User: The target is an HNH endonuclease from Planctomycetota.

Target sequence: MAKCDEGYLCDVCGQPVERLFESDLYLRYVIGMLDPEVLHTTPERHTKCNPALAQFIVHEKFTPVECVGDFDKRNLDAAFVHQREQLVTRGYERLRELARLDLPIVDYPLPEFRGKFAR

Starting nanobody, numbered sequentially: QLQLVETGGGLVKPGGSLRLSCVVSGFRLGLYEMAWVRQAPGKELEWVSSIAYFVGDTYYEDSVKGRFTISTDNAKNTLYLQMSSLKPEDTAVYYCARASLQTPEFDYWGQGTQVTVSS

In silico complex, binder last:
Amino acid sequence: MAKCDEGYLCDVCGQPVERLFESDLYLRYVIGMLDPEVLHTTPERHTKCNPALAQFIVHEKFTPVECVGDFDKRNLDAAFVHQREQLVTRGYERLRELARLDLPIVDYPLPEFRGKFAR
Amino acid sequence: QLQLVETGGGLVKPGGSLRLSCVVSGFRLGLYEMAWVRQAPGKELEWVSSIAYFVGDTYYEDSVKGRFTISTDNAKNTLYLQMSSLKPEDTAVYYCARASLQTPEFDYWGQGTQVTVSS
Repeated sequence: MAKCDEGYLCDVCGQPVERLFESDLYLRYVIGMLDPEVLHTTPERHTKCNPALAQFIVHEKFTPVECVGDFDKRNLDAAFVHQREQLVTRGYERLRELARLDLPIVDYPLPEFRGKFAR
Repeated sequence: QLQLVETGGGLVKPGGSLRLSCVVSGFRLGLYEMAWVRQAPGKELEWVSSIAYFVGDTYYEDSVKGRFTISTDNAKNTLYLQMSSLKPEDTAVYYCARASLQTPEFDYWGQGTQVTVSS
């Protein structure tokens, strides 16, 4: 069994993460929530398999995801939800743009986050 | 309103251990990336460790990997830094900080707690 096939399998559901805009790993990376140093060692995951974050994607091409429990956005402060929805939705749009571009991974993040982890 | 309060600093001999605590109020700690940042006398601020949104990946500055552990207790709204194998170069004021939702910067900081590693 090839290691590259296992390298893109979702850590939660076990199915392939086939497109960039389906990746929770790269979503977190482009919005400044994941250090690029660990990109290749952090397990892959579908956006829908991380509802705590995916619930904040509000986009015509994304089927809404509900998060149940303590982190359900319906139970959170409205200003917080608005700010998080703006960031995460911009990240999702960025991932869809990147699918049409040939950029180095270091240039994937939203502009304001590209230097966040420089050491 | 929003407060981050560090405790647990002190004087410790090389090789010793300390546990820093940061009790937060005014926001739910688990909704944000949180970090420890330190400043030695006369030096620039140095990022030490971060813990990511929700059940978080943890990240460490190279010089503290294997010696320091960042963690949270969401029920107590408290961030921790367990420090082991302390060295004189770890002497600094340690701050807990909350990452901004929209920029790579930290938007709220504690007052800091002094850690002094000396014979």

Reply: All structures and binding effects here are computed predictions, not measurements.

User: How does Y53R/D57E affect the thermodynamic favourability of binding?

Reply: It is predicted to drop sharply. In the binder's CDR2, Y53 lies against target M33 and R84, hydrogen-bonding to R84 and the target A52 backbone, while D57 forms a salt bridge with target R28. The candidate has no reliable pose. Arginine may repel R84, but the two mutations' effects cannot be separated. The starting design remains the reference.

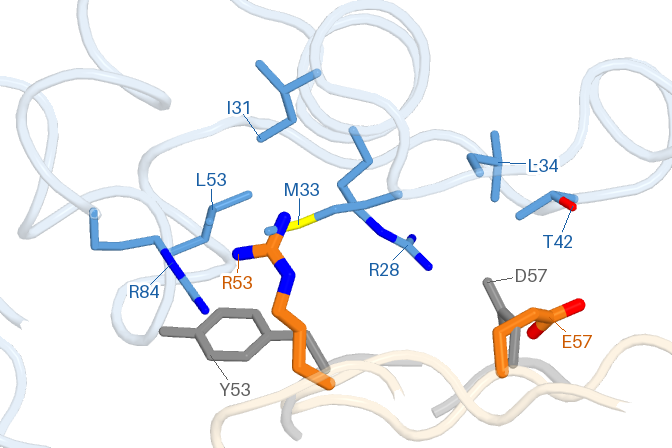
Y53R/D57E overlaid on the earlier pose near target R28, M33 and R84, with old side chains gray, new ones orange and target residues blue. Here and below, any dashes link polar atoms that lie close in one sampled model; only those that persist from model to model count as bonds in the text.

User: Does D57T/Q102D do anything to binding at all?

Reply: Yes, it greatly weakens predicted binding. Threonine lacks the charge that pairs D57 with target R28, and CDR3's Q102 skims a patch including target E112, which might repel aspartate. Both explanations are inferences, since the candidate cannot be placed confidently.

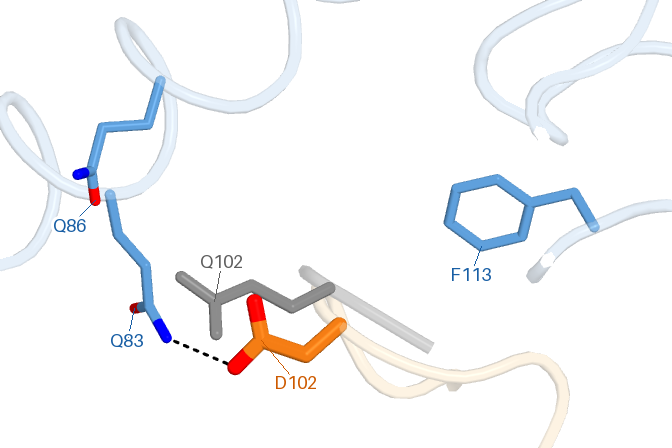
Q102D beside target Q83, Q86 and F113.

User: Identify the impact of R28Q/L31F on binding strength.

Reply: Predicted strength decreases. In CDR1, binder R28 hydrogen-bonds to the target D70 backbone, and L31 nestles against target F71, L76 and F80. Phenylalanine may be too bulky there, though no dependable pose shows which mutation matters.

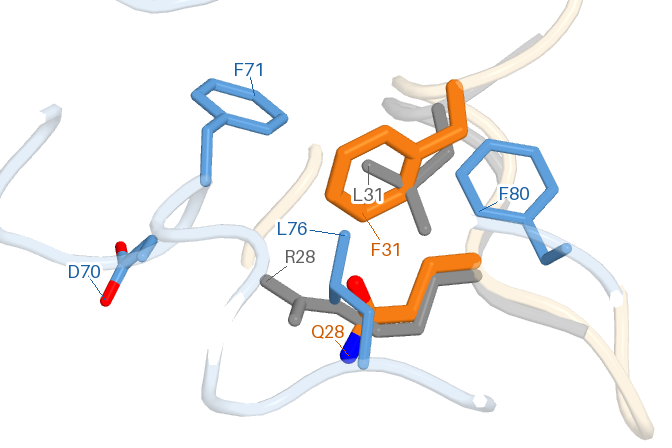
R28Q/L31F with target D70, F71, L76 and F80.

User: How does P104H affect the favourability of binding?

Reply: It goes down in the prediction. CDR3's P104 rests against target E112, F113 and K116. Histidine's contacts are uncertain, but the compact, rigid proline may hold the loop in a shape that suits this surface.

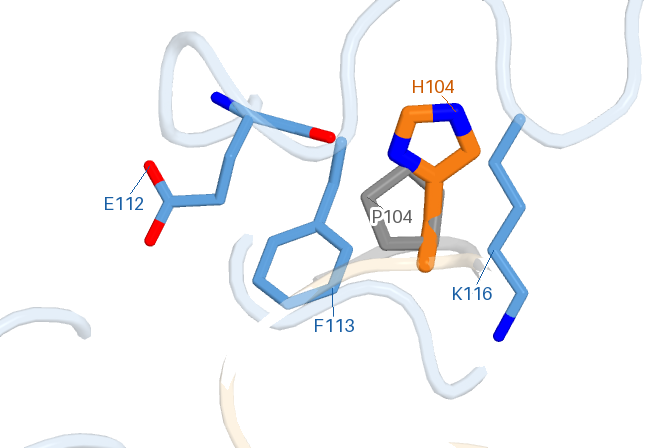
P104H near target E112, F113 and K116.

User: Does A52Q/Y59R change binding at all?

Reply: Yes, it is predicted to strengthen it greatly, and this candidate becomes the reference. In CDR2, binder A52 only grazes target M33, whereas the longer glutamine packs against it. R59 keeps tyrosine's contact with target D35 and adds F117, although it approaches the like-charged K116. Binder Q102 also gains a hydrogen bond to the target Q83 backbone. Fuller packing may explain the gain, but neither mutation can be credited alone.

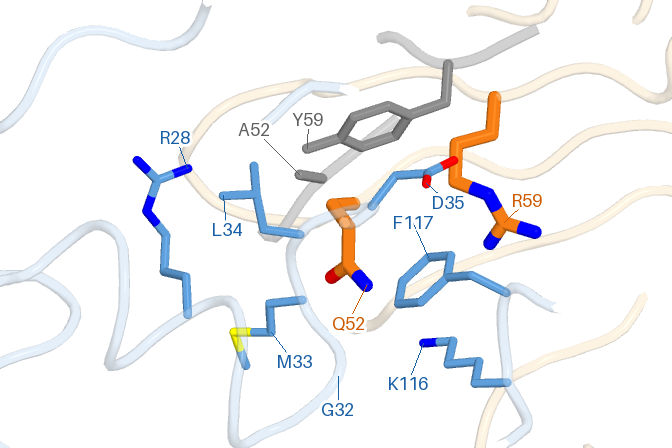
A52Q/Y59R with target M33, D35, K116 and F117.

User: What is the impact of binder R28K on binding strength?

Reply: Computed strength decreases. The hydrogen bond to the target D70 backbone disappears, and lysine merely brushes target L76. Charge is preserved, so arginine's reach and bonding geometry probably matter.

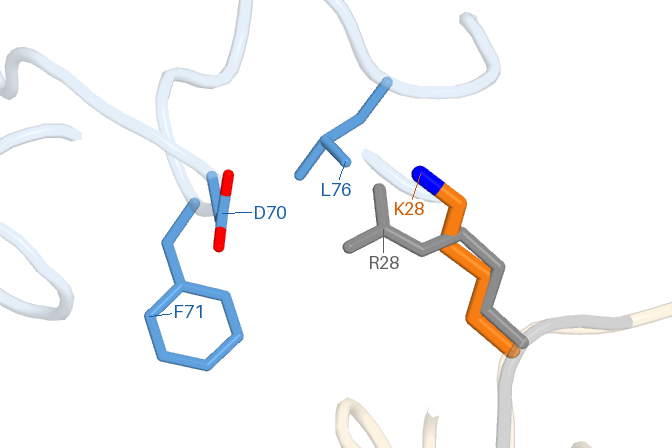
Binder R28K near target D70, F71 and L76.

User: How is the favourability of binding affected by V55E/A99E?

Reply: It is predicted to rise, making this the reference. CDR2's V55 hardly meets target R28 and R45, and CDR3's A99 has no stable contact. Now E55 forms a salt bridge with target R45, and E99 with target K116. Both acids plausibly help by complementing these positive charges, though their shares are unknown.

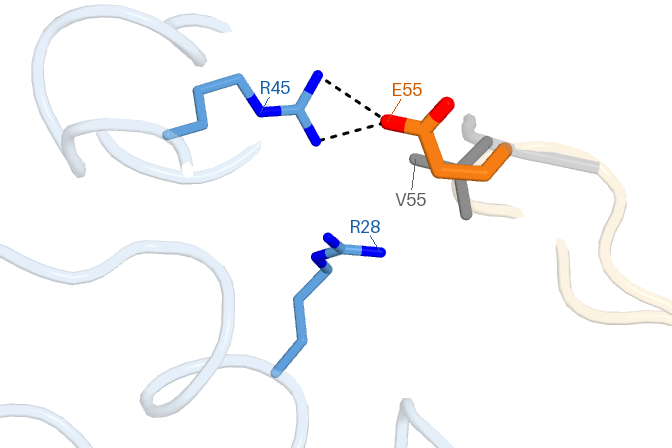
V55E beside target R28 and R45.

User: Does Q52A/Q102T do anything to binding?

Reply: Yes, it weakens modelled binding severely. Alanine gives up most of the contact with target M33. T102 loses the hydrogen bond to the target Q83 backbone, and binder P104 stops packing against target E112. The shorter side chains seem unable to span the gaps that the glutamines fill.

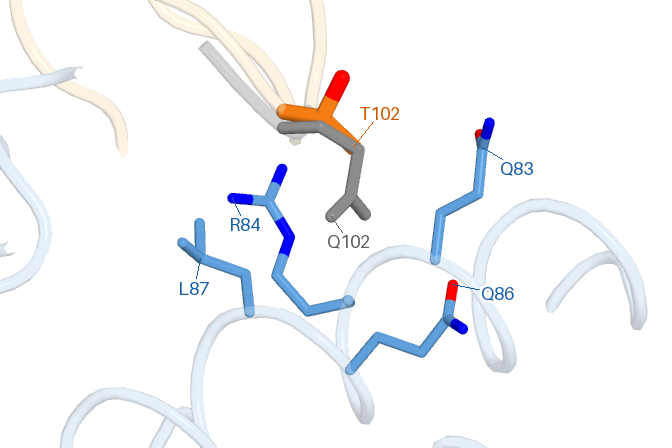
Q102T with target Q83, R84, Q86 and L87.

User: Identify the impact of F54Q on binding strength.

Reply: Predicted strength is essentially unaffected, and the reference keeps F54. This CDR2 ring leans on target A52, while glutamine only skims target N50, A52 and L53. That packing apparently contributes little in this reference.

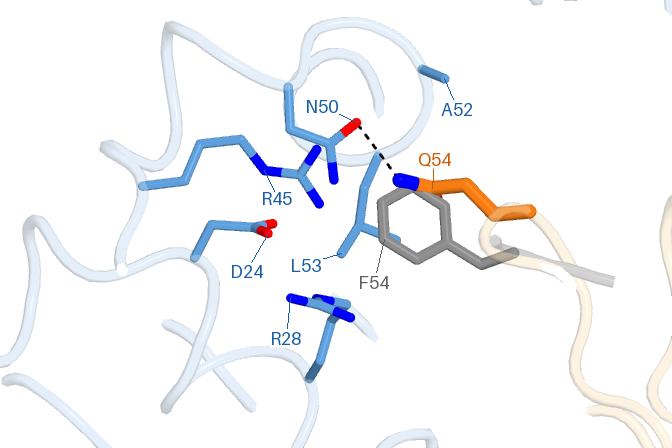
F54Q near target N50, A52 and L53.

User: What happens to the favourability of binding with R28H/E33Y?

Reply: It falls steeply in the prediction. Binder R28 makes only glancing contacts in this reference, but CDR1's E33 has a salt bridge with target K116 that tyrosine cannot form. That loss is a plausible cause, although the candidate's pose is uncertain and R28H may contribute.

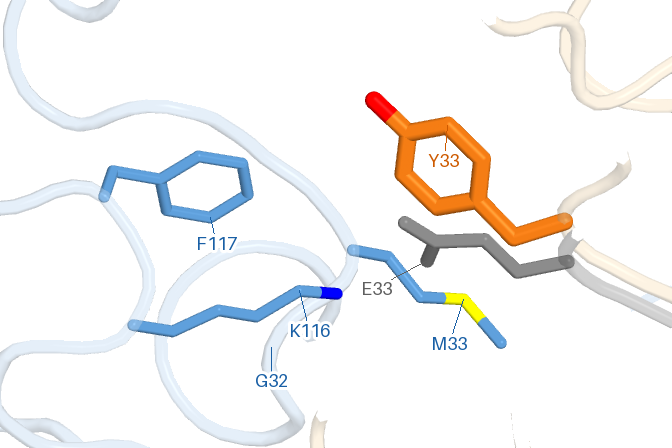
E33Y with target G32, M33, K116 and F117.

User: Does Q52A/Q102L have any effect on binding?

Reply: Yes, it is expected to weaken it. Alanine again scarcely reaches target M33, and L102 replaces the backbone hydrogen bond with packing against target Q83. The loss is smaller than with Q52A/Q102T, suggesting that leucine's contact compensates in a way threonine's cannot.

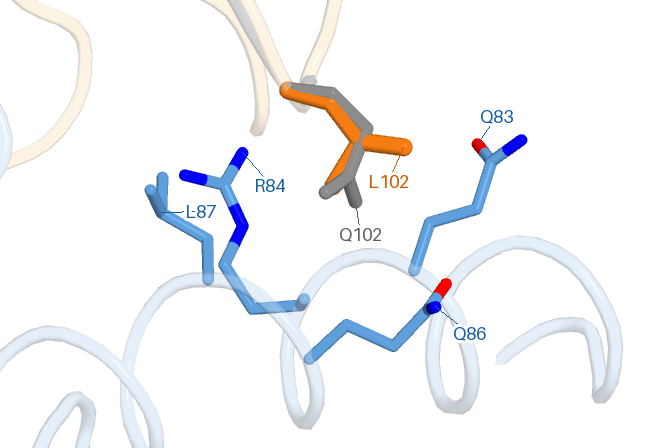
Q102L beside target Q83, R84, Q86 and L87.

User: What does L31H do to binding strength?

Reply: Predicted strength decreases. Here leucine contacts target F71 and F80, whereas histidine contacts L76 and F80. Both hydrogen-bond through their backbone to target R84, so the likely cost is placing a more polar ring in a hydrophobic patch.

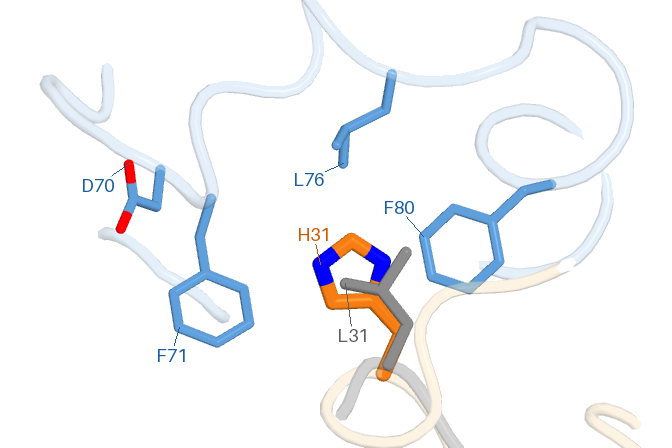
L31H among target F71, L76 and F80.

User: How does R59N affect the favourability of binding?

Reply: It goes up in the prediction, and this candidate becomes the reference. Asparagine retains only light contact with target D35 and F117, but removes the positive charge near target K116. Binder F54 also gains packing against target F56. Relief of repulsion may outweigh arginine's lost contacts.

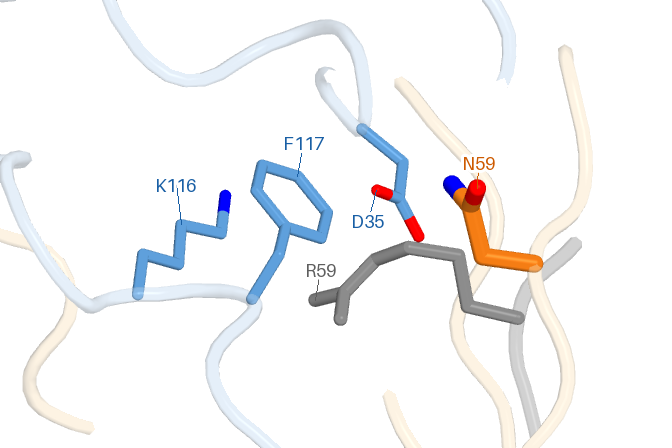
R59N near target D35, K116 and F117.

User: Does E55N alter binding at all?

Reply: Yes, predicted binding becomes much weaker. Neutral asparagine loses the salt bridge with target R45, and other contacts shift. Binder E33 switches from target K116 to R84. Binder Y53 loses its packing on target M33 and hydrogen bond to R84, meeting F71 instead, while F54 picks up M33. The E55 charge may therefore help position all of CDR2.

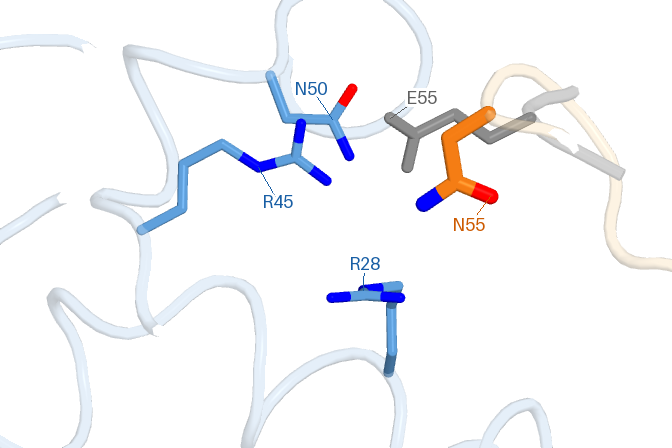
E55N with target R28, R45 and N50.

User: Identify the impact of Q52M/Y53E on binding strength.

Reply: Computed strength decreases. M52 keeps target M33 and adds F117, E53 forms a salt bridge with target R84, and E55 gains one with target R28. However, binder F54 loses its packing against target A52, L53 and F56. The new charge pairs may not repay that loss and the removal of the tyrosine ring.

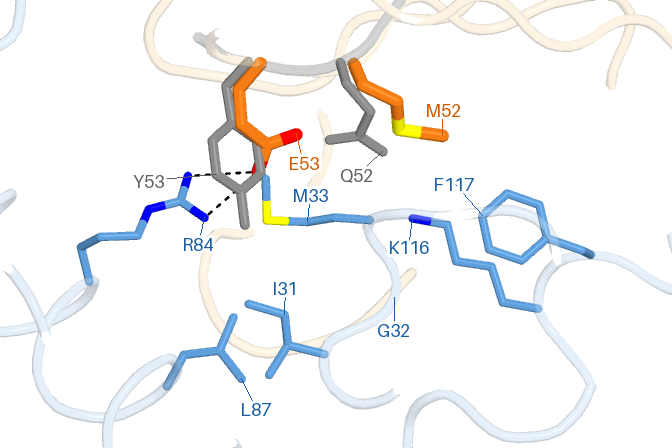
Q52M/Y53E near target M33, R84 and F117.

User: How does the favourability of binding respond to Y32L/L101H?

Reply: It is predicted to fall sharply. CDR1's Y32 and CDR3's L101 both press against target F80, with L101 also meeting target Q83. No trustworthy pose emerges, but changing both may disrupt the hydrophobic cover over F80.

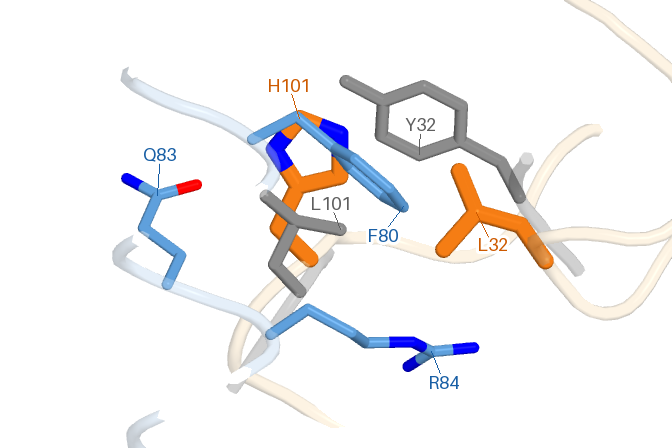
Y32L/L101H with target F80, Q83 and R84.

User: Does L31Q/D57I do anything to binding?

Reply: Yes, it greatly weakens predicted binding. Polar glutamine replaces the leucine facing target F71, L76 and F80, while isoleucine removes the charge paired with target R28. Either mismatch could be responsible, and the candidate's contacts cannot be assigned reliably.

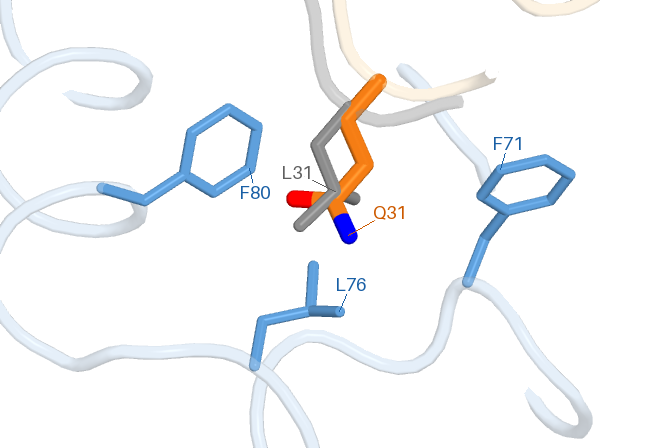
L31Q beside target F71, L76 and F80.

User: Which design ranks best overall?

Reply: The one carrying A52Q/V55E/Y59N/A99E, which has a confidently modelled interface and is predicted to bind far better than the start.

Its sequence: QLQLVETGGGLVKPGGSLRLSCVVSGFRLGLYEMAWVRQAPGKELEWVSSIQYFEGDTNYEDSVKGRFTISTDNAKNTLYLQMSSLKPEDTAVYYCARESLQTPEFDYWGQGTQVTVSS

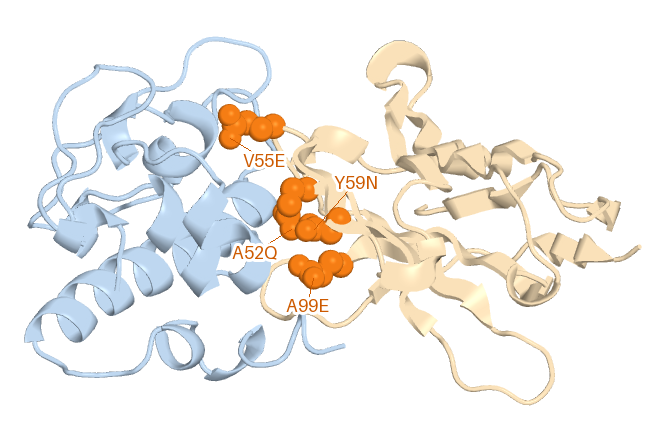
The whole final complex, with the target pale blue, the binder pale orange and side chains that differ from the start as orange spheres.

User: What does this target want from a binder?

Reply: The predictions favor hydrophobic packing combined with acids facing the target's basic residues. Binder L31, Y32 and L101 cover target F80, Y53 lies against target M33 and R84, and P104 fits beside target F113. Binder E55 pairs with target R45, D57 with target R28, and E33 and E99 with target K116.

They also favor glutamines at binder positions 52 and 102, reaching target M33 and the Q83 backbone, and arginine over lysine at binder position 28. Position 54 tolerates glutamine in an earlier reference, though F54 packs more extensively in the final design.

They argue against polar side chains at binder position 31, neutralizing E55, histidine at 104 and positive charge beside target K116. Preferences drawn only from paired mutations are less certain, and extra salt bridges do not guarantee better predicted binding when packing is lost.